Client: My starting design is a 64-residue minibinder: MKYYVNVPLNPGSQELIFKDAKSVELDFKKGKITIEYIDDDGKDRVRTFDSKSVNGPVTMYRVR

Its target is the human putative uncharacterized protein C19orf81: MQPEVEPVCFPAMGSPTMHRKAGALLMDLETPEEMQARSLGRPIKSSKQYLRQVIAEYEALDRELPCIRKFPTPPASQPLCLCMETLPEEDFTHLEVLQALEAQLPGAMESGRVSSIRFENMNVICGTAGRRNRWLIAVTDFQTRSRLLRSGLSPRGLAHQIVRHDDLLLGDYRLHLRRSLVRRRMLEALGAEPNEEA

Predicted complex (target, then binder):
Amino acid sequence: MQPEVEPVCFPAMGSPTMHRKAGALLMDLETPEEMQARSLGRPIKSSKQYLRQVIAEYEALDRELPCIRKFPTPPASQPLCLCMETLPEEDFTHLEVLQALEAQLPGAMESGRVSSIRFENMNVICGTAGRRNRWLIAVTDFQTRSRLLRSGLSPRGLAHQIVRHDDLLLGDYRLHLRRSLVRRRMLEALGAEPNEEA
Amino acid sequence: MKYYVNVPLNPGSQELIFKDAKSVELDFKKGKITIEYIDDDGKDRVRTFDSKSVNGPVTMYRVR
Repeated sequence: MQPEVEPVCFPAMGSPTMHRKAGALLMDLETPEEMQARSLGRPIKSSKQYLRQVIAEYEALDRELPCIRKFPTPPASQPLCLCMETLPEEDFTHLEVLQALEAQLPGAMESGRVSSIRFENMNVICGTAGRRNRWLIAVTDFQTRSRLLRSGLSPRGLAHQIVRHDDLLLGDYRLHLRRSLVRRRMLEALGAEPNEEA
Repeated sequence: MKYYVNVPLNPGSQELIFKDAKSVELDFKKGKITIEYIDDDGKDRVRTFDSKSVNGPVTMYRVR
């Protein structure tokens, strides 16, 4: 029995075309020089100089963009999930976020238009300090989504933008792929013979 | 920075505290509270409570 094949008009995360999209994302992370060297089977630079550069890039990624969620599979699209990012010092409680939601969407939790809220401590999730935390807000319809995207939230009267969680998640996934690529290059450089320097 | 999550159970009973909470979810449709945390061995754990078994507000506070 053959399942129905959906048209591949718009690539989406978690679809069959995501394999090709993930491959395109990986290729976008390499410079043209790196792609050409890999296709020809040549080292990009001398092993020692290349290793130093790859280690420095890895350390810079770890230092400046430390949130590297692991993604064993490409993340699935969640178009009705919204996010409010907060600074680590913005220590909002669940009650304060709920009060801000009620002010923007009176009765939405009772009516089911907002189905859940979820706090994610990005510093614990990523094991590093200084990351913005995430308040995930699941809604049930695009009208509610559009209203929150337009209005934002103001817990304690402090205005915050609401963004689509998929946009943040795609950014996280891109960083995961970039870090994985740099790590792979580092391991390949470590496996190169030390005497092949130019 | 750690986030502690306190889950008050039953009147006059002990409160459960989760010291390394990764996330706290309030699901209004299912009536569930779900906490992802890291145990003392560094292993990821998930605990789910029925909201009707919780005897007060779930609180989260930061430990500096």

How does the binder sit?

Consultant: Every structure and outcome here is a computed prediction, with no lab measurement behind it. The binder's third strand and following loop pair with the target, backbone to backbone: binder K22, V24, L26 and F28 hydrogen-bond to target N121, F119, I117 and S115, respectively. Binder Y3, I38, M60 and R62 add flanking contacts.

Client: Binder F28 lies against target L98, M109 and V114 through I117, while K29 grazes target S115. Where does F28→S with K29→N stand against the start?

Consultant: Behind it in predicted binding. The pose changes: binder S28 hydrogen-bonds to target P88 and D91, and N29 has no steady partner. Losing the ring may remove a hydrophobic anchor.

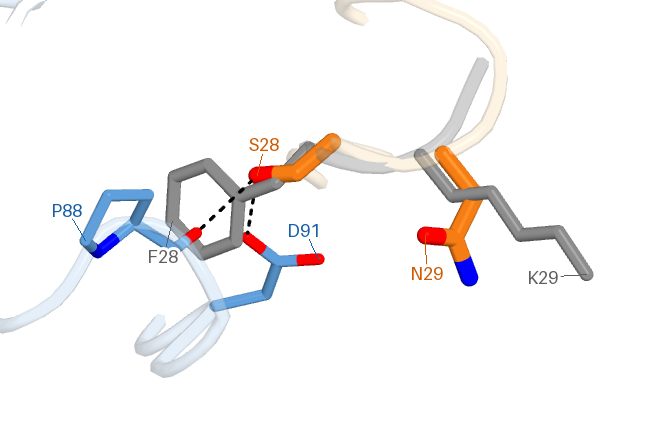
F28→S and K29→N near target P88 and D91, with the old binder overlaid on the new pose, old side chains gray, new ones orange and target residues blue. Throughout, dashed lines are the polar contacts of just the one model drawn; the text counts only contacts that most of the models share.

Client: Binder A21 brushes target N121 and V124, S23 meets target R118 and E120, and D27 skims target S115 and S116. Would A21→S, S23→K and D27→F hurt binding?

Consultant: Yes, they're predicted to hurt badly. No reliable pose emerges. Lysine beside target R118 may be repelled, though nothing isolates that substitution.

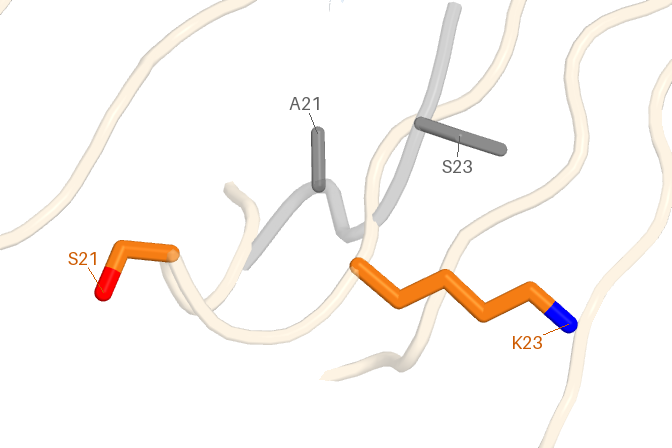
S23→K and A21→S, with the old binder overlaid on the new pose and no target residue near enough to draw.

Client: Binder L26 rests on target H94 and I117, beside F28's hydrophobic patch. Does L26→V with F28→K leave binding unchanged?

Consultant: No, predicted binding falls sharply. Placement becomes uncertain, plausibly because one nonpolar side chain shrinks while a charge replaces the other.

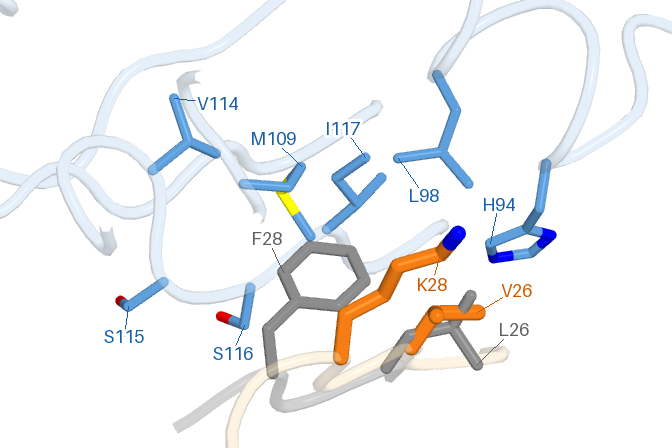
F28→K and L26→V with target H94, L98, M109 and I117.

Client: Binder R62 makes a salt bridge to target D91 and a hydrogen bond to target P88's backbone, while D27 hardly engages. What's the verdict on D27→Y with R62→H?

Consultant: Neutral, with predicted binding about the same. Binder Y27 leans on target S116 and H62 loses both bonds, so gains may offset losses.

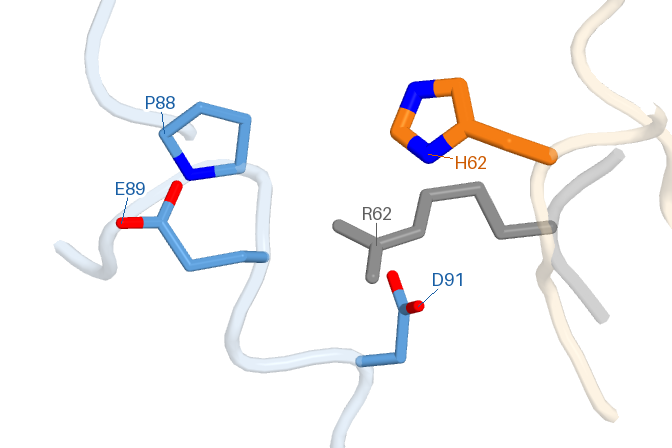
R62→H with target P88, E89 and D91.

Client: Binder V24 touches target H94. Where does the V24→L mutant stand?

Consultant: Level with the running best in the predictions, so it isn't kept. Leucine retains the contacts with target H94 and F119 and adds a backbone hydrogen bond to H94. A larger nonpolar side chain apparently fits.

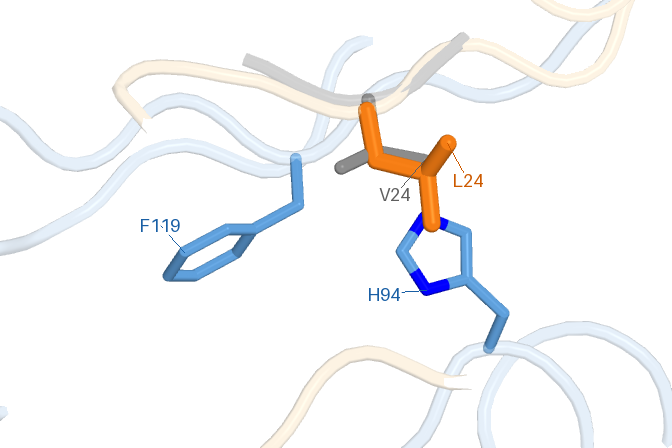
V24→L with target H94 and F119.

Client: Binder S23 and E25 touch target R118, and M60 nestles against target H94, F119 and W135. Would S23→K, E25→R and M60→V hurt?

Consultant: Yes, a large loss is expected, with no dependable pose. Positive charges near target R118 could repel it, and valine may fall short of the aromatic rings.

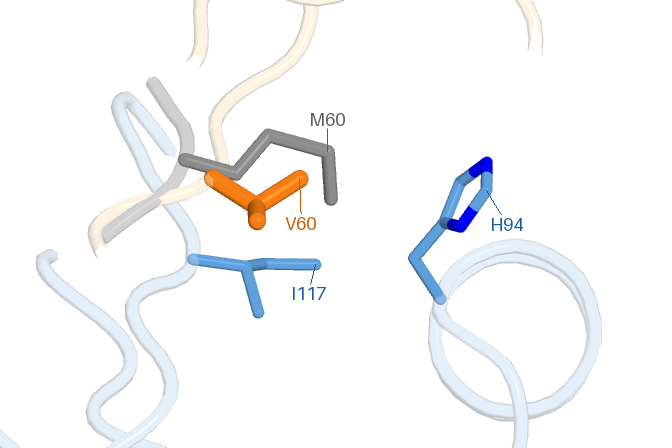
M60→V near target H94 and I117, with the old binder overlaid on the new pose.

Client: Binder V24 and M60 both contact target H94. Does V24→N with M60→L leave binding unchanged?

Consultant: No, computed binding drops steeply, and the pose is unresolved. Polar asparagine may suit this strand poorly, or branched leucine may not fit where flexible methionine does.

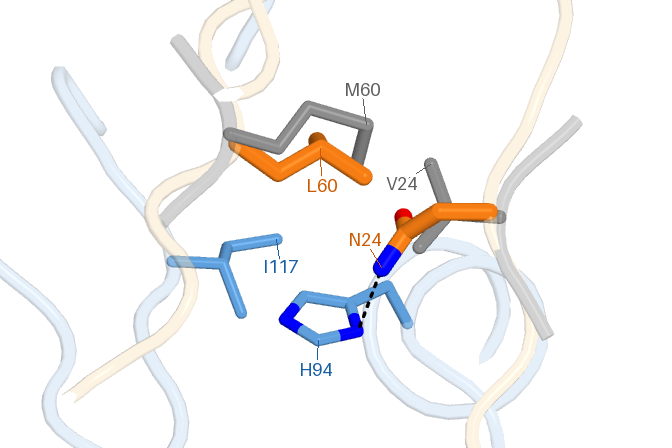
M60→L and V24→N near target H94 and I117, with the old binder overlaid on the new pose.

Client: I38, on the binder's fourth strand, touches target V124. What's the verdict on I38→L?

Consultant: Favourable: predicted binding improves, making this the running best. Leucine touches the same valine, so the contacts don't explain the gain.

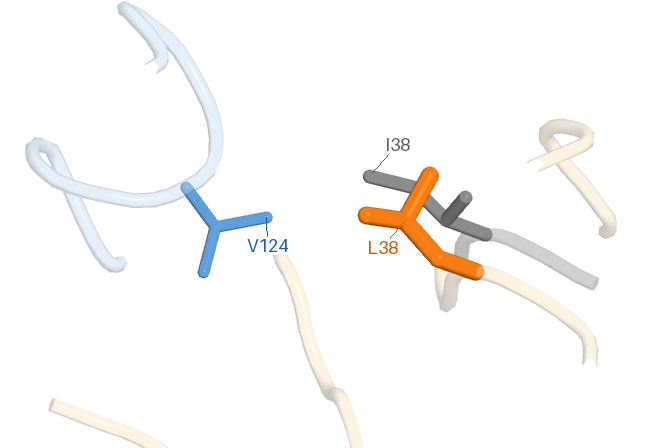
I38→L with target V124.

Client: Binder F28 covers the patch around target M109, and R62 pairs with target D91. Where does F28→Y with R62→F stand?

Consultant: Far behind the running best, as modelled, with no trustworthy placement. Phenylalanine cannot form the salt bridge, which may matter, but the histidine mutant tolerates that loss, so the cause is unclear.

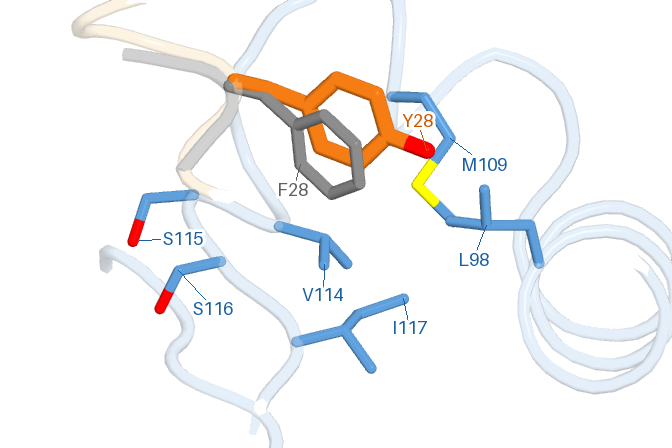
F28→Y with target L98, M109 and V114 through I117.

Client: Binder L26 and F28 both lie against target I117. Would L26→K with F28→Y hurt?

Consultant: Yes, it's predicted to hurt greatly. No convincing pose appears. Burying lysine's charge in leucine's place is probably costly, though tyrosine's share can't be separated.

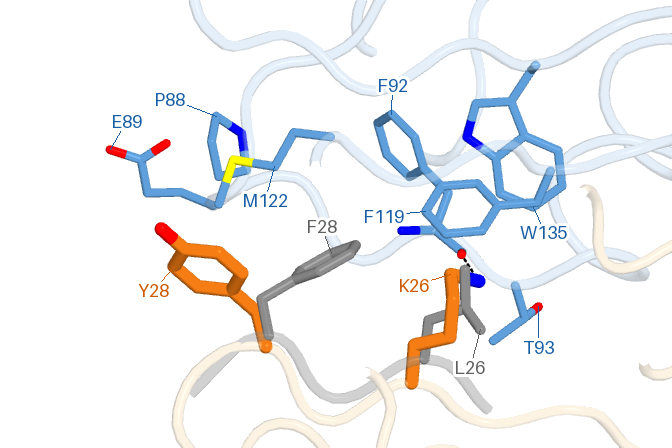
F28→Y and L26→K near target F92, F119 and W135, with the old binder overlaid on the new pose.

Client: Binder A21 now has a backbone hydrogen bond to target N121, L26 touches target H94 and I117, and L38 meets target V124. Do A21→V, L26→F and L38→I leave binding unchanged?

Consultant: No, predicted binding goes up, and all three carry forward, restoring the original I38. Binder V21 and I38 keep the same partners, while F26 also reaches target L98. The ring may fill that hydrophobic space better, but the gain belongs to the combination.

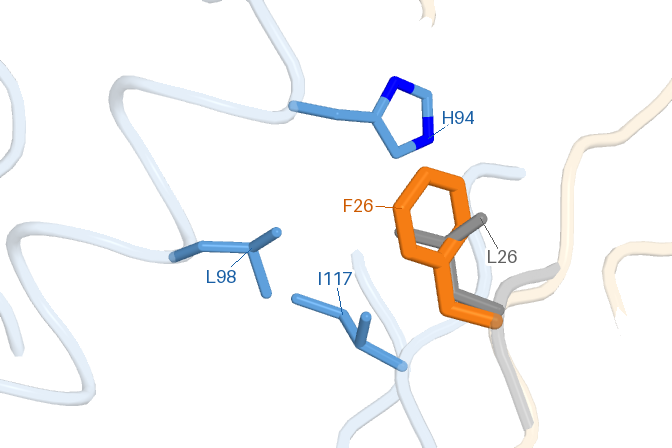
L26→F with target H94, L98 and I117.

Client: Binder F26 spans target H94, L98 and I117, and M60 sits against target F119 and W135. What's the verdict on F26→V with M60→P?

Consultant: Unfavourable, with much weaker binding expected. Valine keeps its backbone bond but rests only on target H94, and proline meets target F92 instead of methionine's partners. Lacking a backbone NH, proline may also disturb its strand.

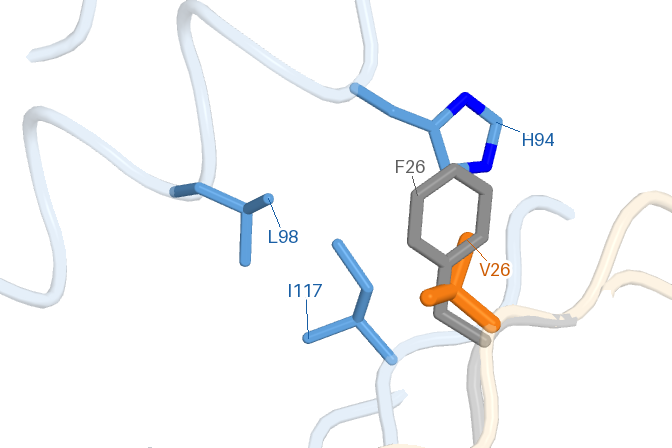
F26→V with target H94, L98 and I117.

Client: Binder V24 still touches target H94, and F28 the patch around target L98 and M109. Where does V24→L with F28→Y stand?

Consultant: Slightly ahead in the predictions, becoming the running best. Binder Y28 hydrogen-bonds to target H94 but leaves target L98 and V114, while L24 keeps only its backbone pairing. The new bond may help. Both earlier Y28 mutants fare badly, so the accompanying residues probably matter.

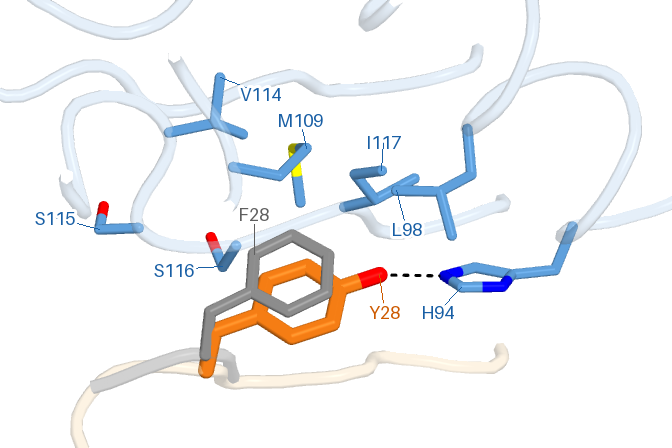
F28→Y with target H94, L98, M109 and I117.

Client: Binder V21 and K22 both make backbone hydrogen bonds to target N121, and K22 lies against target V124 and I125. Would V21→Q with K22→M hurt?

Consultant: Yes, a large loss is predicted. Methionine preserves lysine's contacts, but glutamine loses its hydrogen bond. The bonds from binder Y3 to target N133 and binder Y28 to target H94 also vanish, suggesting a wider disturbance.

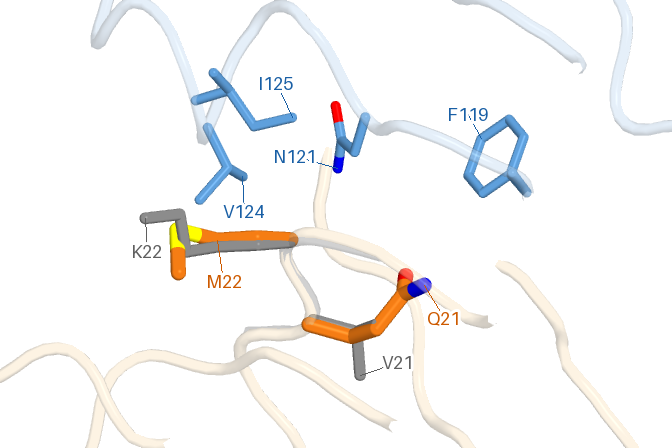
K22→M and V21→Q with target F119, N121, V124 and I125.

Client: Which design is best overall?

Consultant: The one carrying A21→V, V24→L, L26→F and F28→Y, predicted to bind far better than the start, with a confidently modelled interface: MKYYVNVPLNPGSQELIFKDVKSLEFDYKKGKITIEYIDDDGKDRVRTFDSKSVNGPVTMYRVR

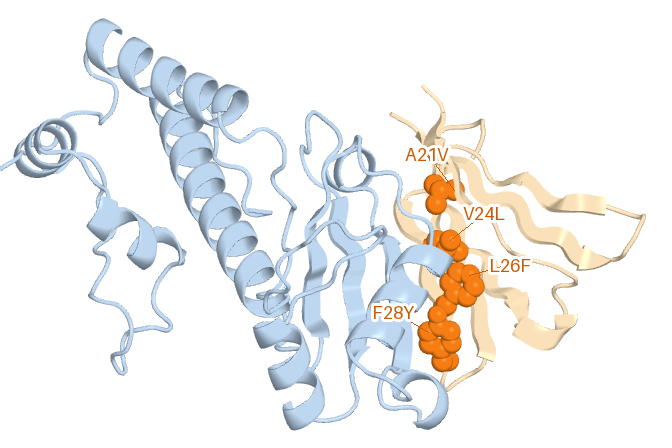
The whole final complex, target pale blue and binder pale orange, with side chains that differ from the start as orange spheres.

Client: What does this target want from a binder?

Consultant: The predictions favour backbone pairing from binder positions 22, 24, 26 and 28 along target S115 to N121. On the binder, they favour valine or leucine at 24, a large hydrophobe such as phenylalanine at 26, and an aromatic ring at 28, with tyrosine succeeding only in the mutant that also has V21, L24 and F26.

Around that core, they favour keeping binder V21 and K22 by target N121, Y3 and M60 against target F119, and isoleucine or leucine at 38 against target V124. Binder E25 and R62 supply opposite charges for target R118 and D91.

The warnings all come from combined substitutions, but they point away from positive charges at binder 23 and 25, small or charged residues at 26 and 28, asparagine at 24, and replacing M60.